Interviewer: How does a nanobody grip a surface where small hydrophobic side chains lie among charged ones? The target is a stress responsive protein from Steroidobacteraceae, or possibly one domain of it.

Target sequence: MVKHLVMWRLRAAENGERAEQLASIARAIEAMRNGIHGLQRVELGRDQSQVSDSADLVLYCEFDSWAALQAYETHPLHEQLKRLIGPLRVERRVVDYETGMTLDA

Starting nanobody, numbered sequentially along the chain: DVQLVESGGGLVQPGGSLRLSCAASGDSISKYFMGWYRQAPGKQRELVATITTSGWEIYADSVKGRFTISRDNAKNTVYLQMNSLRPEDTAVYYCNADRLLSDGRLLDYWGQGTLVTVSS

Modelled complex:
């Protein structure tokens, strides 16, 4: 199981745009959940802590394998998400790792 | 196909409350993003609130803290609780069900609308 976490900081939204932007991103992510083979779990989260280091959104994904993650990167449904969020983001951070890694004390 | 029928609109004074209902038939609403849109005279239709298939609620800034969207999948019904109503909330309110398909097509279904008038 491979976990793929992406955090975005978004540019400030103009008058009433943010709700439509978030709805569009959420639709694209739901389409990915339903249509991408090897993608086992998808969660979209909005930051609630609002501290100085906060991003705005997190995408959490679980993939069957590293190969499934690699296939996801060029999948048409993922490209659709990128077209929506690309113009909106000012920062993107990614962490990819295998489930079951433990840091020894 | 999904058929949507709104109810609960009417005339209410400023500061009042209304609860809109949207009864769906033809398919389960659990598969769809359910939403409320409104169109005031002379304005473009705008998103008021949507609730995703996973239960995430998204609100327009103009209604946040005053309106609450909810769904009851067992009754195949979505609701909009509108509190602290203002004259600028006067509009026809439309229920929407939508789903973005894996081939990129947007399936969307609309009700006929219910009029909400907020007036002294």
């Amino acid at each position: 199981m491979v976990k793929h976490l992406v955090m975005w900081r978004l540019r400030a939204a103009e008058n009433g745009e943010r709700a439509e932007q978030l709805a569009s991103i959420a639709r694209a992510i739901e389409a990915m959940r339903n249509g991408i083979h090897g993608l086992q779990r998808v969660e979209l989260g909005r930051d609630q802590s609002q501290v100085s280091d906060s991003a705005d959104l997190v995408l959490y994904c679980e993939f069957d394998s590293w190969a499934a993650l690699q296939a996801y990167e060029t999948h048409p449904l993922h490209e659709q998400l990128k077209r929506l969020i690309g113009p909106l983001r000012v920062e993107r951070r990614v962490v990819d790792y295998e489930t079951g890694m433990t840091l020894d004390a | 196909d999904v058929q949507l029928v709104e109810s609960g609109g009417g005339l209410v004074q400023p500061g009042g409350s209304l609860r809109l209902s949207c009864a769906a038939s033809g398919d389960s609403i659990s598969k769809y993003f359910m939403g409320w849109y409104r169109q005031a005279p002379g304005k473009q239709r705008e998103l008021v609130a949507t609730i995703t298939t996973s239960g995430w609620e998204i609100y327009a800034d103009s209604v946040k803290g005053r309106f609450t969207i909810s769904r009851d999948n067992a009754k195949n019904t979505v609701y909009l609780q509108m509190n602290s109503l203002r004259p600028e909330d006067t509009a026809v309110y439309y229920c929407n069900a939508d789903r973005l398909l894996s081939d990129g097509r947007l399936l969307d279904y609309w009700g006929q609308g219910t009029l909400v008038t907020v007036s002294s």

Designer: It has to cover the nonpolar patches while accommodating the charges, here on a helix and a neighbouring strand. All structures and outcomes are computed, not measured.

Interviewer: In the binder, F33 in CDR1 rests on target A26, R27 and E30. T50 in CDR2 grazes A23, and S102 in CDR3 grazes G35 and L77. Would F33→M + T50→W + S102→D tighten or loosen the grip?

Designer: Loosen it greatly, by prediction. No reliable bound arrangement emerges, so the cause is unclear.

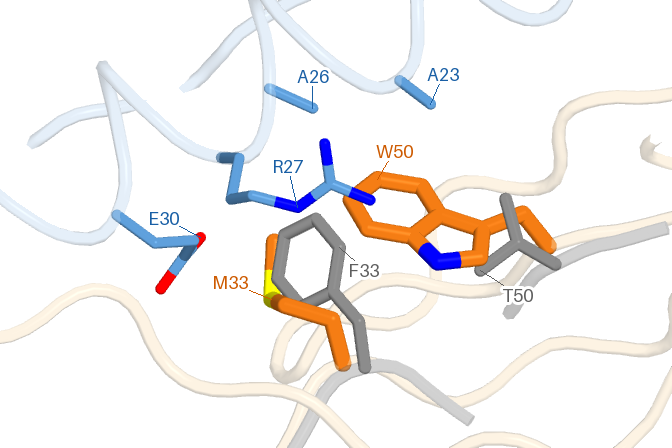
F33→M and T50→W beside target A23, A26, R27 and E30, with old side chains gray, new ones orange and target residues blue. These views use one predicted model apiece and draw its polar contacts as dashes; the description keeps to bonds found in a majority of the models.

Interviewer: Binder Y59 skims target A19, and L100 lies against R27 and A31. Would Y59→M + L100→P change binding?

Designer: Yes, it is predicted to bind more strongly, and becomes the working design. M59 still only skims. P100 adds contact with target E30 and a backbone hydrogen bond to N34, while binder L106 settles against R27. Proline may steady the loop, though neither mutation is tested alone.

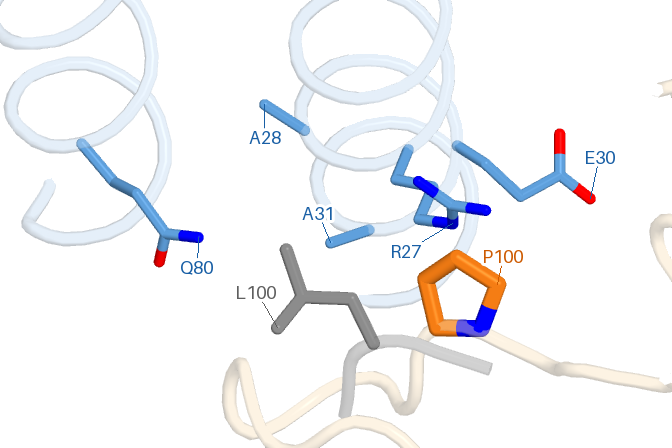
L100→P near target R27, E30 and A31.

Interviewer: Binder T53 hydrogen-bonds to target E30, W56 covers L22, A26, L44 and R46, and D108 makes no lasting contact. Is T53→N + W56→F + D108→E an upgrade?

Designer: Yes, a predicted upgrade, and all three carry forward. N53 keeps the hydrogen bond, E108 stays uninvolved, and F56 lies along target L44, G45 and R46. The smaller ring may fit that strand better.

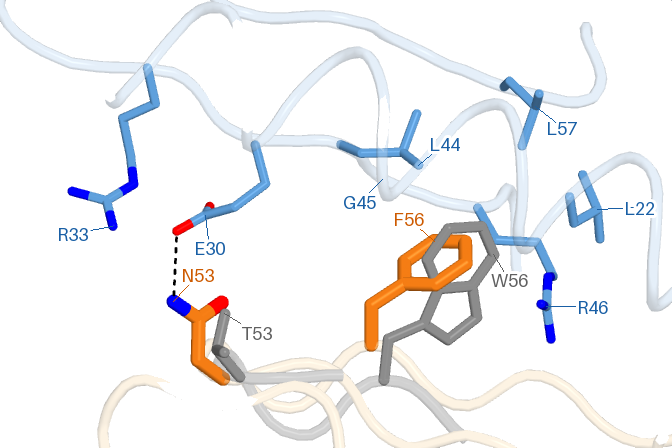
W56→F and T53→N near target E30, L44, G45 and R46.

Interviewer: Binder F56 has that strand, and G104 brushes target L77. Is F56→E + G104→I a poorer binder?

Designer: Yes, far poorer in the prediction, with no dependable placement. Glutamate may be a poor substitute for the ring despite target R46 nearby, or isoleucine may strain CDR3.

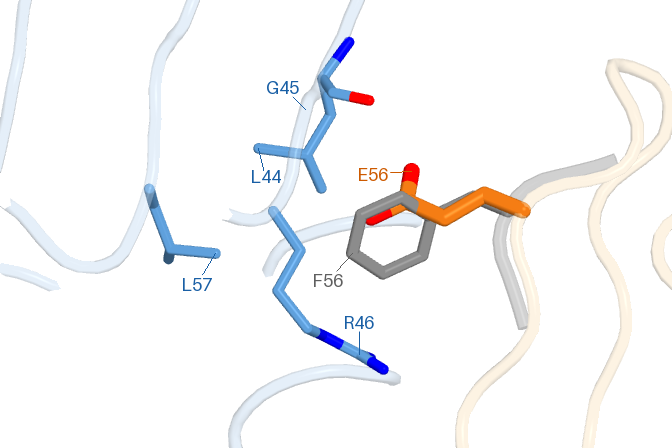
F56→E, overlaid on the earlier pose, near target L44, G45 and R46.

Interviewer: Binder F33 sits on the helix, and L101 grazes target A31. Is F33→W + L101→I a weaker or stronger partner?

Designer: Much weaker, it appears, and the model cannot dock it convincingly. Tryptophan may be too bulky here.

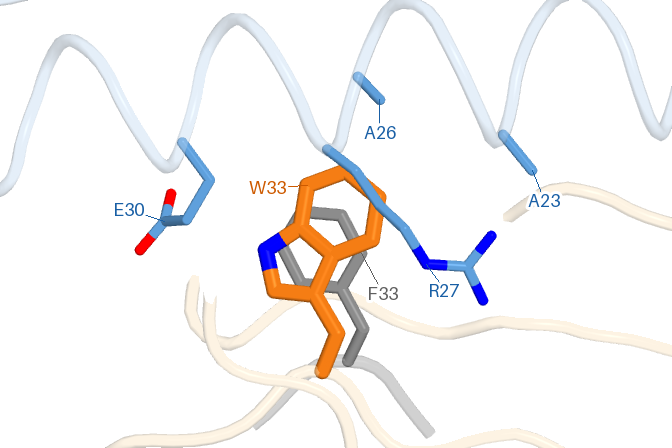
F33→W near target A26, R27 and E30.

Interviewer: With the binder's F33 on the helix and G104 by target L77, would you expect F33→Y + G104→I to destabilise the complex?

Designer: Yes, severely, as modelled. The placement is again uncertain, and either mutation could be responsible.

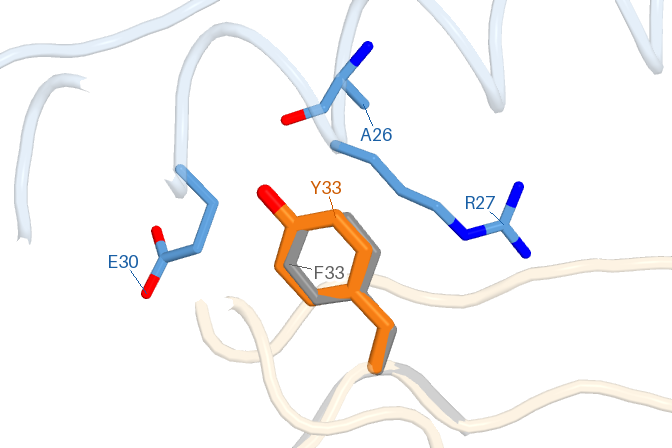
F33→Y, overlaid on the earlier pose, near target A26, R27 and E30.

Interviewer: Binder I58 nestles against target A19, L22 and A23, and D103 skims L77. Would I58→E + D103→I tighten or loosen the grip?

Designer: The prediction loosens it sharply and offers no trustworthy complex. Burying a charge on that nonpolar patch is probably costly.

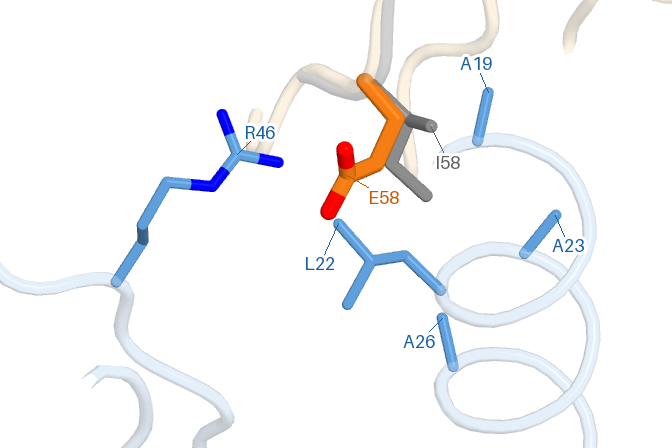
I58→E, overlaid on the earlier pose, near target A19, L22 and A23.

Interviewer: Binder F56 covers the strand, and L106 leans on target R27. Would F56→V + L106→F bind any differently?

Designer: Yes, far more weakly, by prediction. F106 still meets R27, but V56 has no steady contact. Binder E57 loses a backbone hydrogen bond to target R46, and binder K64 approaches that like charge. Valine seems too short to hold the strand.

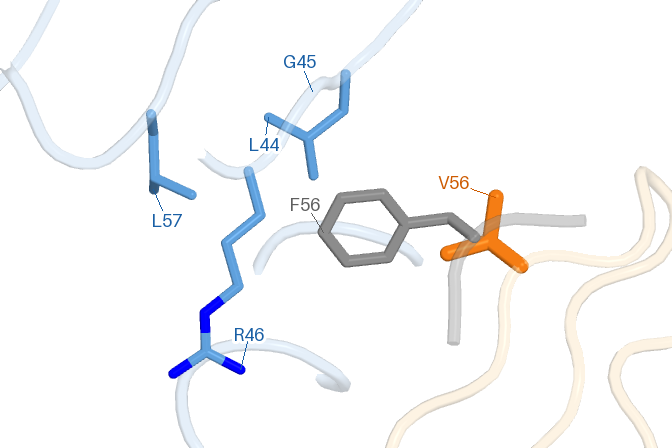
F56→V near target L44, G45 and R46.

Interviewer: Binder E57 makes that backbone bond, and G104 hardly reaches target L77. Suppose someone swapped in E57→Q + G104→L. An upgrade?

Designer: No, a predicted downgrade, though milder. L104 gains packing on L77, but Q57 only grazes target R46, and binder K64 again comes close to it. Glutamate's charge may help hold this region against the arginine.

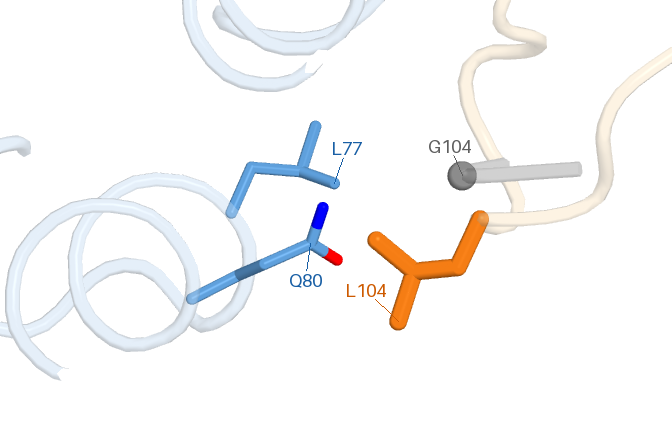
G104→L near target L77 and Q80.

Interviewer: Binder F33 spans target A26, R27 and E30, and S102 now rests on N34. Is F33→M + S102→R a poorer binder?

Designer: Yes, much poorer, as computed. M33 loses E30, R102 lies on G35, and Y37 in the binder's framework loses its hydrogen bond to target R27. A flexible chain may cover the helix less well than a ring.

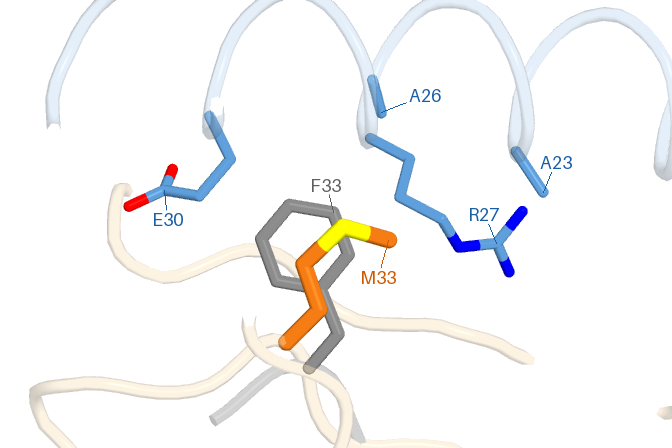
F33→M near target A26, R27 and E30.

Interviewer: Binder D98 forms a salt bridge with target R27, and S102 contacts N34. Is D98→Q + S102→G a weaker or stronger partner?

Designer: Stronger, it appears, making this the working design. Q98 hydrogen-bonds to R27, G102 only brushes A31, N34, G35 and L77, and binder Y37 loses its bond to R27. The contacts don't explain the gain, though glycine might let the loop relax.

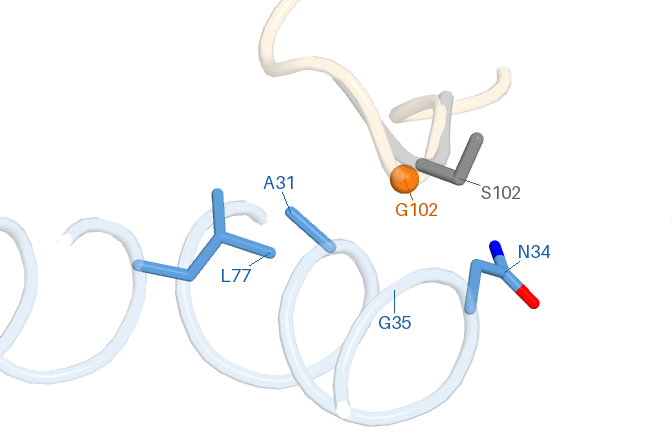
S102→G near target A31, N34, G35 and L77.

Interviewer: Binder F33 holds the helix, F56 holds the strand, and L101 skims target A31 and N34. Would F33→Y + F56→Y + L101→M destabilise the complex?

Designer: Yes, it is likely greatly destabilised. Y33 keeps its packing and hydrogen-bonds to target A26's backbone, while M101 changes little. But Y56 only grazes R46, and binder E57's backbone bond disappears. The hydroxyl at 56 may not fit.

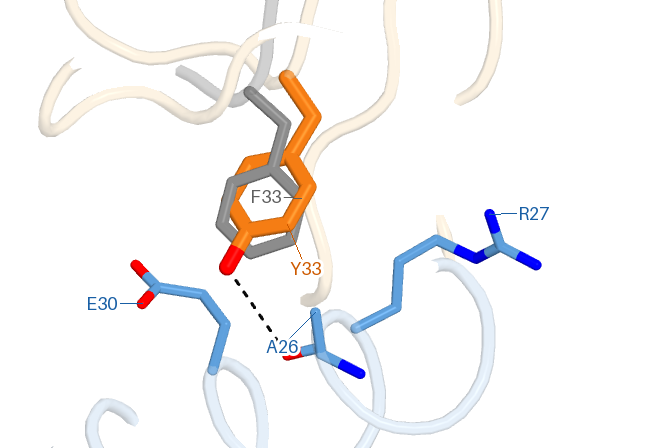
F33→Y near target A26, R27 and E30.

Interviewer: Binder I58 covers target A19, L22 and A23, and G102 lightly meets the area around N34. Would I58→W + G102→D tighten or loosen the grip?

Designer: Loosen it drastically, the model suggests, leaving no credible docking. Tryptophan may crowd the patch, or aspartate may disturb the loop.

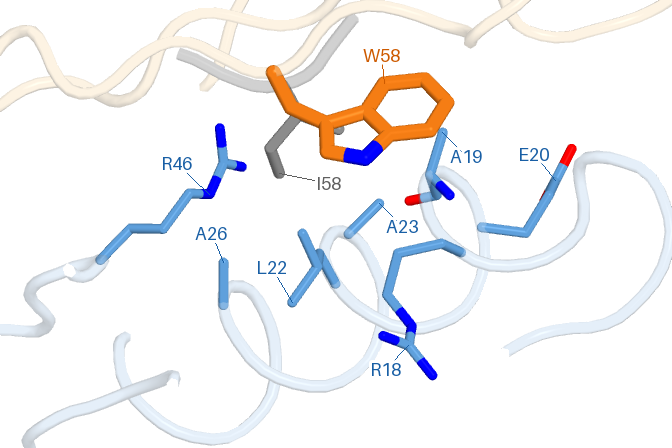
I58→W, overlaid on the earlier pose, near target A19, L22 and A23.

Interviewer: Binder F33 and P100 both contact target R27 and E30, with F33 also on A26 and P100 on A31 and N34. Would F33→L + P100→E change binding?

Designer: Yes, it is predicted to be far weaker. L33 keeps only R27, E100 only A31, and binder N53 loses its bond to E30. Binder S30 and K31 gain backbone bonds to target R33 and N34, and binder T52 meets E30, apparently without making up for the lost packing.

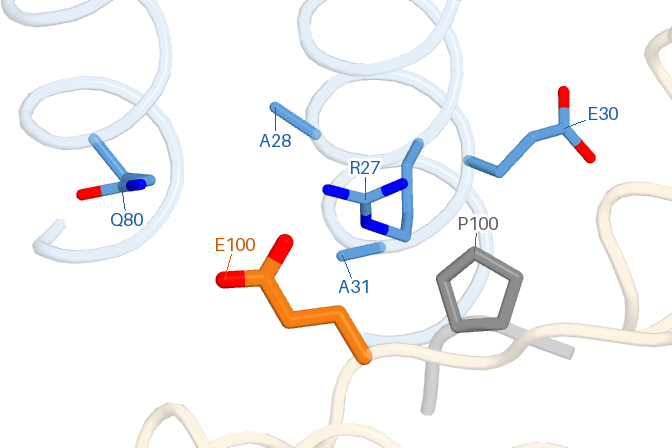
P100→E near target R27, E30 and A31.

Interviewer: Binder E57 bonds to target R46, L101 grazes A31 and N34, and L106 rests on R27. Is E57→Y + L101→S + L106→E an upgrade?

Designer: No, a steep predicted downgrade, with no convincing complex to explain it. Offering R27 an opposite charge doesn't rescue this combination.

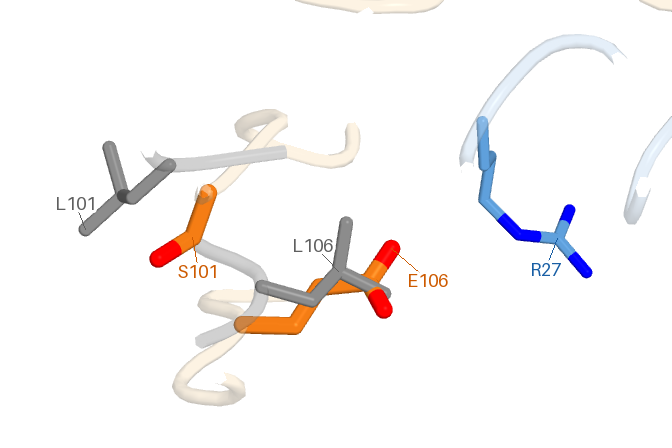
L106→E and L101→S, with target R27.

Interviewer: Binder T52 skims target A26, N53 hydrogen-bonds to E30, and L101 brushes A31 and N34. Is T52→I + N53→E + L101→I a poorer binder?

Designer: Yes, far poorer, by prediction. I52 presses on A26 and I101 skims A31. E53 gains a salt bridge to target R33 but sits beside negative E30, and that repulsion plausibly outweighs it.

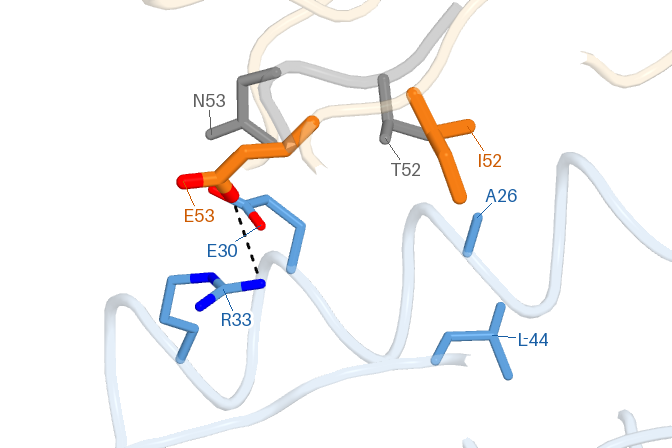
N53→E and T52→I near target A26, E30 and R33.

Interviewer: Binder Q98 hydrogen-bonds to target R27, and P100 covers R27, E30 and A31. Is Q98→D + P100→L a weaker or stronger partner?

Designer: Much weaker, it appears. The salt bridge returns and the backbone bond to target N34 survives, but L100 misses E30 and binder L106 leaves R27. This supports the idea that proline shapes the loop, although position 98 changes too.

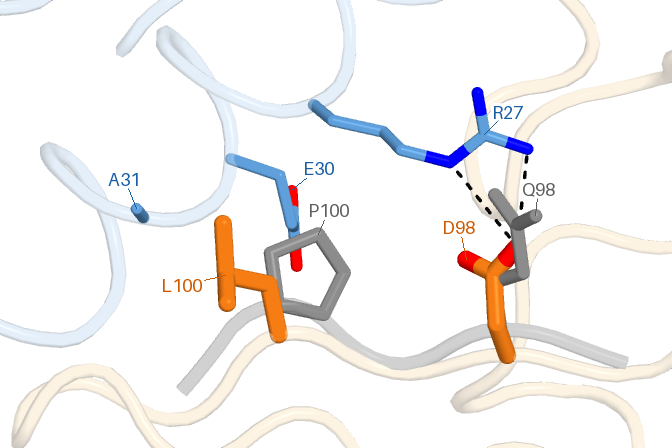
P100→L and Q98→D near target R27, E30 and A31.

Interviewer: Which design comes out best?

Designer: The one from round eleven, carrying T53→N + W56→F + Y59→M + D98→Q + L100→P + S102→G + D108→E. It is predicted to bind far better than the start, with a confidently modelled interface.

Final sequence: DVQLVESGGGLVQPGGSLRLSCAASGDSISKYFMGWYRQAPGKQRELVATITNSGFEIMADSVKGRFTISRDNAKNTVYLQMNSLRPEDTAVYYCNAQRPLGDGRLLEYWGQGTLVTVSS

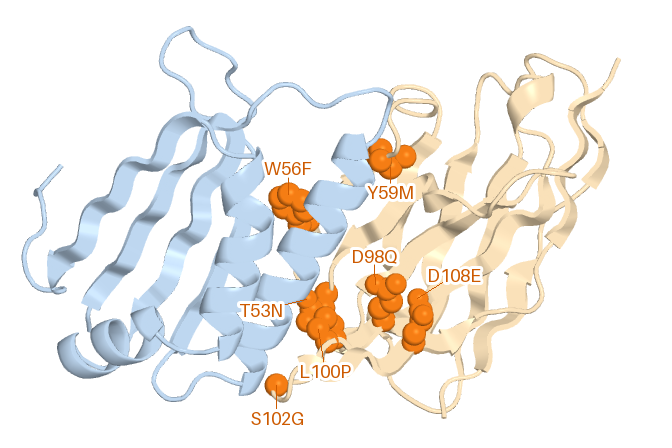
The whole final complex, with the target pale blue, the binder pale orange and side chains that differ from the start as orange spheres.

Interviewer: So what does this target want from a binder?

Designer: The predictions favor compact nonpolar packing: phenylalanine at binder 33 over target A26, R27 and E30, another at 56 on the L44–R46 strand, and isoleucine at 58 on A19, L22 and A23. In CDR3 they favor proline at 100 against the helix, glycine at 102 and leucine at 106 on R27. Neutral amides at binder 53 and 98 hydrogen-bond to target E30 and R27, while binder E57's backbone holds R46.

They disfavor resizing or charging the side chains at binder 33, 56 and 58, placing an acid beside target E30, and giving up packing for a salt bridge. Since the mutations always come in groups, each single-position preference remains an inference.